Engineer: What surface of the target does this binder cover?

Analyst: The target is a bacterial OsmC family protein, and the modelled site spans a helix, the loop before it and a neighboring strand. Nothing here is assayed: all structures and effects on binding are predictions.

Engineer: The target sequence is HGLLTISSDPEQGYRPVELFVSSLAGCSGTLLKNLLHKKRITYSSLSLEVHITRDKTRANRITSLDFESYVDGSMTEKQRLSLATLVIENCGMIQSVIDTIAITFTIHSTHER

The starting binder, a 77-residue minibinder, is SSKEKALLLLAKFAAAAIVQQLAENGDKDYEMSFTFSEDGNSITLTIEAKNGDFKITVTIRIDDDGDMSIKMDIEQN

Structure prediction before any mutation:
Amino acid sequence: HGLLTISSDPEQGYRPVELFVSSLAGCSGTLLKNLLHKKRITYSSLSLEVHITRDKTRANRITSLDFESYVDGSMTEKQRLSLATLVIENCGMIQSVIDTIAITFTIHSTHER
Amino acid sequence: SSKEKALLLLAKFAAAAIVQQLAENGDKDYEMSFTFSEDGNSITLTIEAKNGDFKITVTIRIDDDGDMSIKMDIEQN
Repeated sequence: HGLLTISSDPEQGYRPVELFVSSLAGCSGTLLKNLLHKKRITYSSLSLEVHITRDKTRANRITSLDFESYVDGSMTEKQRLSLATLVIENCGMIQSVIDTIAITFTIHSTHER
Repeated sequence: SSKEKALLLLAKFAAAAIVQQLAENGDKDYEMSFTFSEDGNSITLTIEAKNGDFKITVTIRIDDDGDMSIKMDIEQN
């Protein structure tokens, strides 16, 4: 086993914010996969990108995380909005920071009904 | 290298979150692997169901300026 090195200098290790964002992406993307399955929405592929906004005047804190998901499947606007809300409401990591970081989750589909 | 160690730990954090969500959905039988790009600036985490039902790929890149990007792709069969 080894020691975890955390540093603001990328030469010395990784920054805590990157670990945080990596965990959120894994959690929320896989949750969306599970929700699509539970709702029996057919899709062939799903991608997720996370865009980070930081405030250099306030210790480089994260001010927003904007999740963009692209689903190769057929969904109505109501389905996309409902799924996005469910991801935000049911991802514990998102809920832990929802009051301090502006979070959006947007789902795009290749075929609208 | 230092960047490779950082990429691996970032991918492991993503992997832990994915594994937890898969377990909550009852998905148990998958294989996991990590692959570094040839330029050393990215890592790919691959989680693939043994029955072929899904494949999850997470690509994490740290560019020469130290900026991170992450993209997750899921294929569903």

The first step pairs L9A in the binder's helix with Q76K in its fourth strand. What happens?

Analyst: They tie with the start by the score, so neither is kept. The start has no reliable docked arrangement. In the variant, A9 grazes target L19, while K76 rests against target Y43 and hydrogen bonds with S44, backbone to backbone. These contacts bring no advantage.

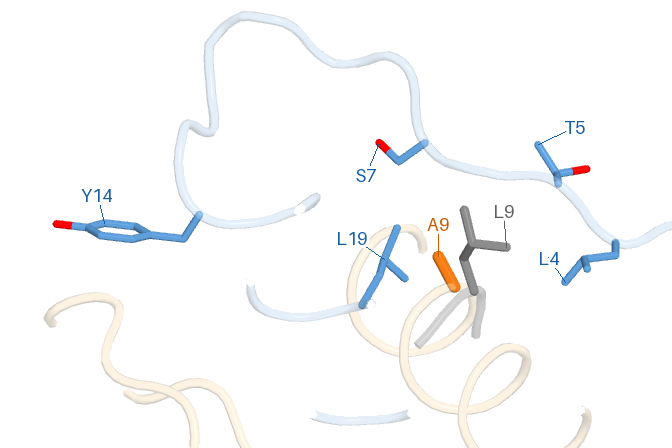
L9A near target L4, Y14 and L19, with the old side chain gray, the new one orange and target residues blue. The close-ups each come from a single predicted structure, whose polar contacts are dashed; the text counts only contacts that most of the models share.

Engineer: What about I60L, in the third strand?

Analyst: The score is essentially unchanged, and the start remains the current lead. The placement is uncertain with either isomer, so there are no contacts to interpret.

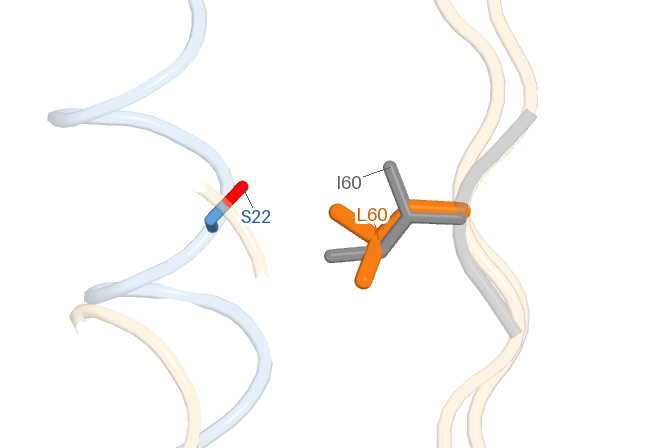
I60L with target S22.

Engineer: And I70Y with K71L, in the fourth strand?

Analyst: That pair is inferior by the score and is dropped. It adds a bulky ring and removes a charge, but neither design docks convincingly, and I cannot separate the two effects.

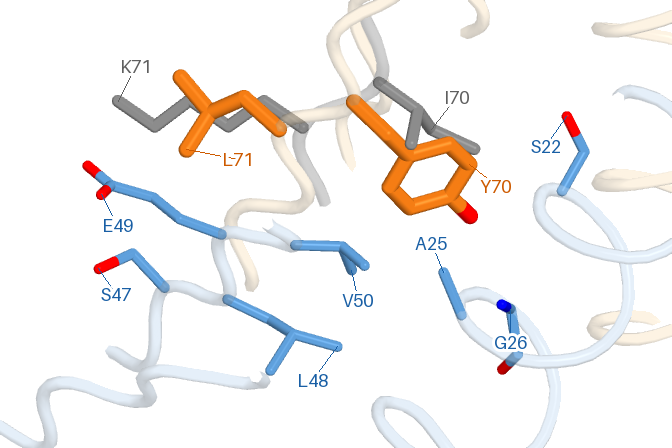
I70Y and K71L near target S22, A25, E49 and V50.

Engineer: How does L10M, in the helix, fare?

Analyst: It is superior by the score and becomes the current lead. The binder now has a credible pose, with M10 against E18 and L19 on the target's helix. Methionine is unbranched and flexible, so it may fit that surface more easily than leucine.

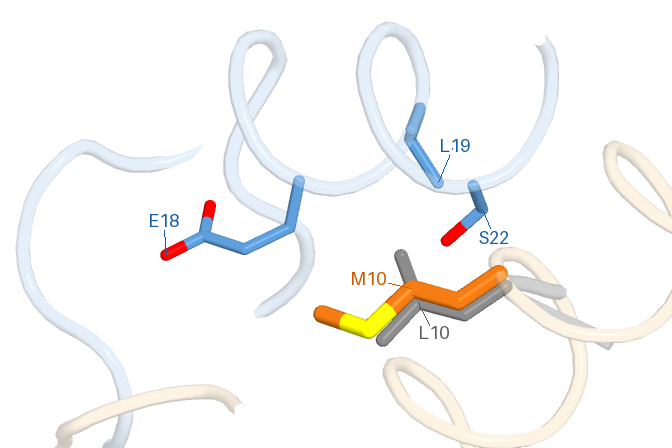
L10M near target E18, L19 and S22.

Engineer: Building on that, what does A14T do, one turn along?

Analyst: By the score it is inferior, so alanine stays. A14 sits against target S22, and with threonine the pose becomes uncertain. A branched side chain probably crowds the place where the helices meet, and threonine also favors helices less.

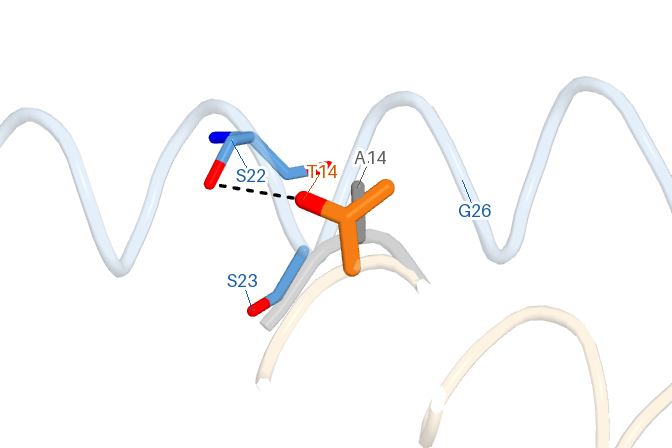
A14T near target S22, S23 and G26.

Engineer: Suppose position 10 shrinks, with M10A?

Analyst: The result is inferior by the score, and M10 stays. Where methionine packs on target E18 and L19, alanine only brushes L19 and S22. Binder I70 also shifts from target V50 to V21. A methyl group seems too short to fill this space.

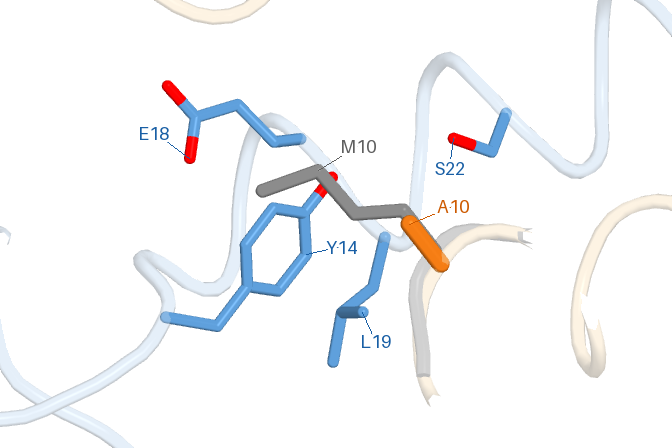
M10A near target Y14, E18, L19 and S22.

Engineer: What about D27N, in a loop, with M72Q, in the fourth strand?

Analyst: Together they are inferior by the score and are discarded. In the current lead, D27 forms a salt bridge with target K33, while M72 lies on target G29 and T30 and pairs its backbone with L48. The variant has no dependable pose. Losing the charge or making a hydrophobic contact polar could each be responsible.

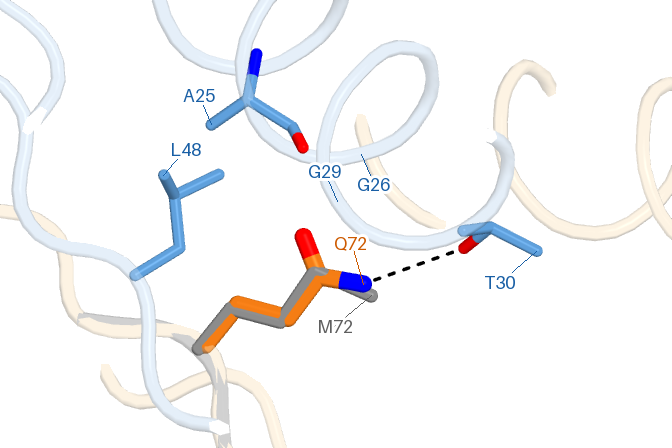
M72Q near target G26, G29, T30 and L48.

Engineer: How does A14N compare?

Analyst: It is inferior to the current lead by the score. Alanine's contact with target S22 again gives way to an uncertain placement. Asparagine could hydrogen bond to a serine, but it probably lacks room here. A14 stays.

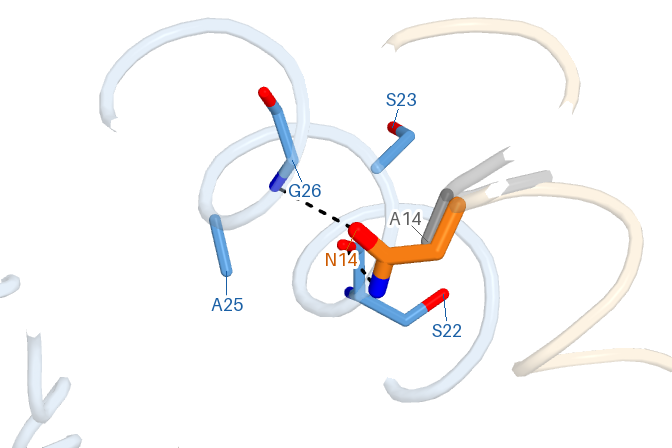
A14N near target S22, S23, A25 and G26.

Engineer: And M10A combined with D73K, in the fourth strand?

Analyst: The combination is inferior by the score and is not kept. A10 again trades packing on target E18 and L19 for glancing contact with L19 and S22. K73 skims target L46 and S47, as D73 does, plus S45. Binder I70 moves from target V50 to V21, and M72 picks up G26. M10A already costs something alone, so I cannot blame the lysine.

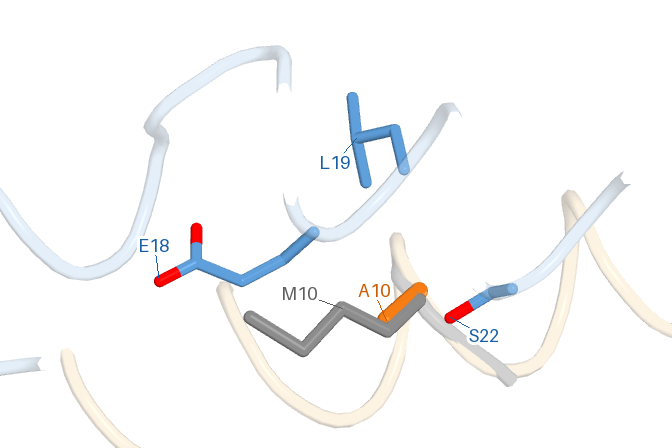
M10A near target E18, L19 and S22.

Engineer: What does L9A do by itself on the current lead?

Analyst: It comes out level by the score, and L9 is retained. Leucine touches target L4 and Y14, while alanine keeps only Y14. The contact with L4 appears dispensable.

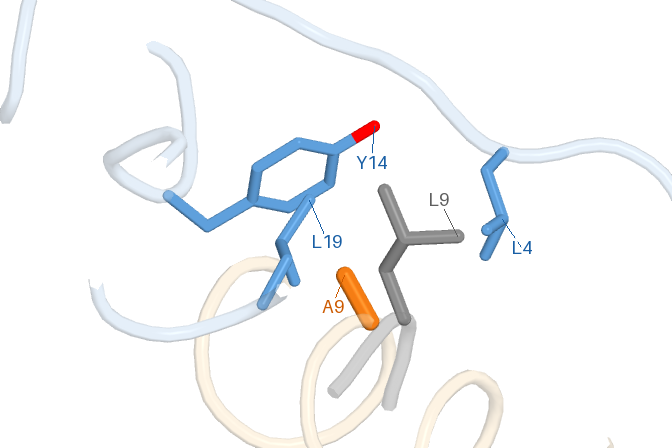
L9A near target L4, Y14 and L19.

Engineer: What about A17L, farther along the helix?

Analyst: Leucine is inferior by the score, so A17 stays. Alanine nestles against target S23, G26 and C27, and the mutant cannot be placed with confidence. Glycine has no side chain, which lets a helix approach closely, and leucine probably holds the two apart.

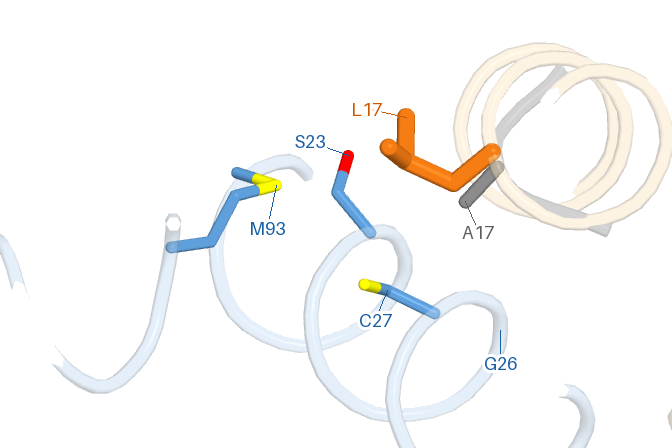
A17L near target S23, G26, C27 and M93.

Engineer: And A6L, near the start of the helix?

Analyst: By the score, that is inferior and is set aside. A6 lies against Y14 in the target's loop, whereas L6 leaves the docking unsettled. Leucine can suit an aromatic neighbor, but the gap here may only admit something small.

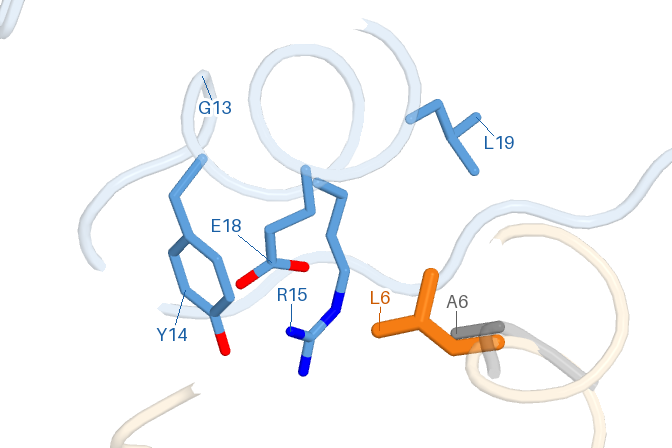
A6L near target G13, Y14, R15 and E18.

Engineer: What comes of M68F, in the fourth strand?

Analyst: It is far superior by the score and becomes the current lead. M68 packs only on target E18, while F68 also reaches V21 on the target's helix and I52 on its strand. The broad, rigid ring plausibly fills a hydrophobic recess between them, which would explain the predicted gain.

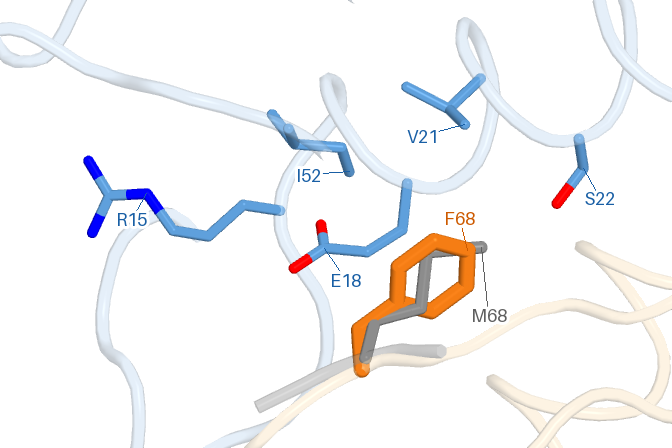
M68F near target E18, V21 and I52.

Engineer: From there, how do S2K in the helix and K71F in the fourth strand do?

Analyst: They are inferior by the score, and both are dropped. S2 hydrogen bonds to the backbone of target Q12, whereas K2 merely rests against E11 and Q12. F71 keeps contact with target E49 and adds S47, but gives up a positive charge beside that glutamate. Elsewhere, binder M72 gains packing on target L48, and L9 loses L4. The lost hydrogen bond or charge may matter, though this step cannot say which.

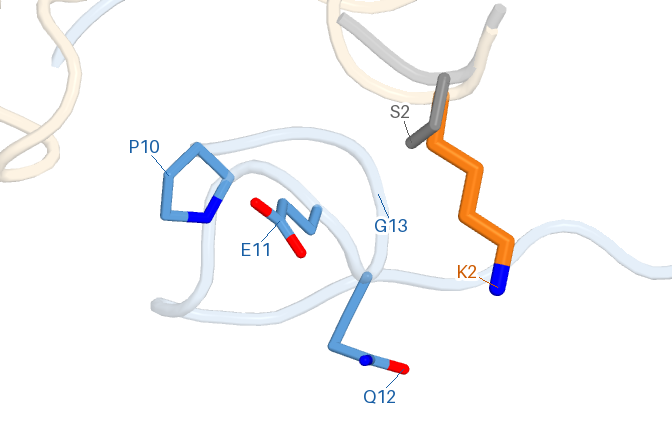
S2K near target P10, E11, Q12 and G13.

Engineer: What about K5E with E24A, both in the helix?

Analyst: This pair is superior by the score, and both mutations join the current lead. Neither position has a lasting target contact before or after, so contacts do not explain it. The helix itself may benefit, since alanine favors helices and glutamate suits their N-terminal end, but neither mutation can be credited alone.

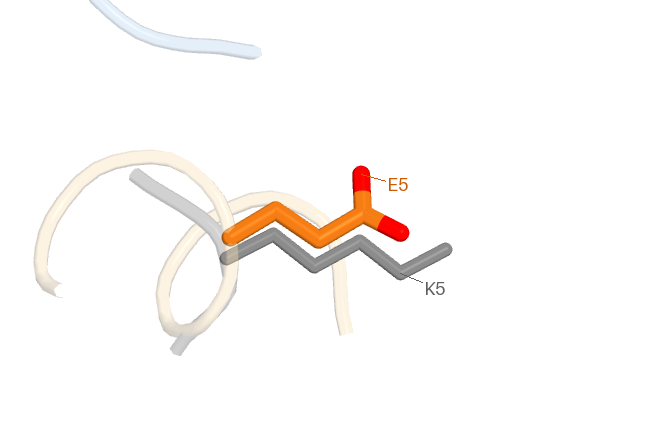
K5E, with no target residue close enough to be drawn.

Engineer: And F13L, in the same helix?

Analyst: That mutant is inferior by the score, so F13 stays. Both side chains lie against target L19. The larger ring may cover it better, although the contacts alone do not distinguish them.

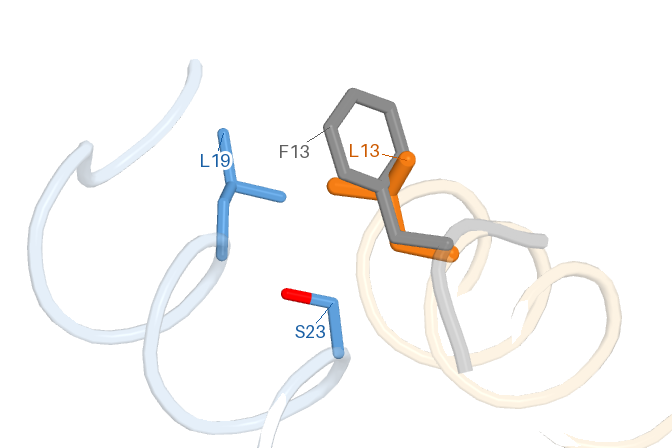
F13L near target L19 and S23.

Engineer: What does A14M do?

Analyst: It is far inferior by the score and is rejected. M14 extends beyond target S22 to A25 and G26. Binder M10 gains target Y14 and I70 gains V21, while S2 loses its hydrogen bond, which in the current lead goes to the backbone of target E11. The extra bulk probably shifts the helix. Threonine, asparagine and methionine differ chemically, but all are larger than alanine, which points to limited space.

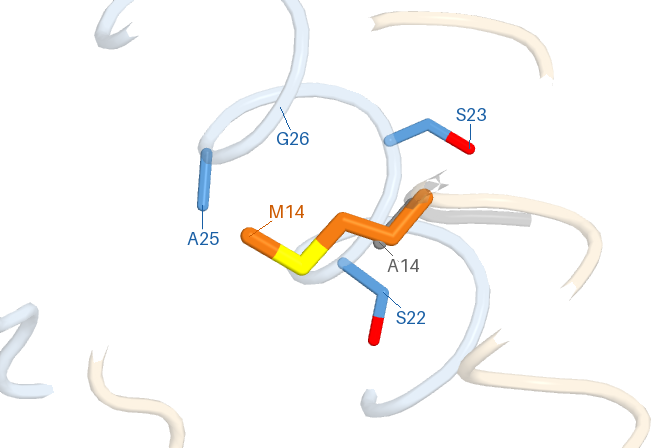
A14M near target S22, S23, A25 and G26.

Engineer: Which design is best overall?

Analyst: The one carrying K5E, L10M, E24A and M68F. It is far superior to the start by the score, and its interface is predicted with confidence.

Its sequence is SSKEEALLLMAKFAAAAIVQQLAANGDKDYEMSFTFSEDGNSITLTIEAKNGDFKITVTIRIDDDGDFSIKMDIEQN

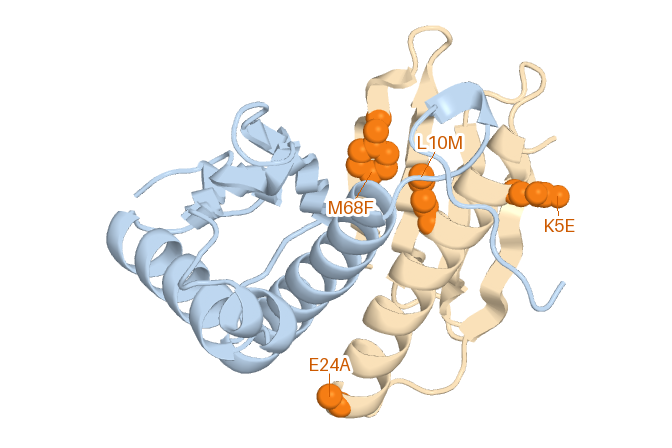
The final complex, with the target pale blue, the binder pale orange and side chains that differ from the start as orange spheres.

Engineer: So what does this target want from a binder?

Analyst: The predictions favor a helix fitted closely to the target's helix, with a strand running along the target's strand. On the binder's helix, they favor flexible M10 against target E18 and L19, aromatic F13 on L19, and small alanines at 6, 14 and 17, facing target Y14, S22 and G26 respectively. On the strand, they favor an aromatic ring at 68, reaching target V21 and I52.

The modelled interface also has hydrophobic I70 on target S22, A25 and V50, and backbone pairing from binder M72, I74 and Q76 to target L48, L46 and S44. Binder S2 hydrogen bonds to the target's loop, D27 pairs with target K33, and K71 lies beside E49, though none of these is tested singly. Away from the interface, E5 and A24 are favored as a pair.

The predictions argue against enlarging the three contact alanines, shrinking M10 or F13, or assuming that more contacts make a better design.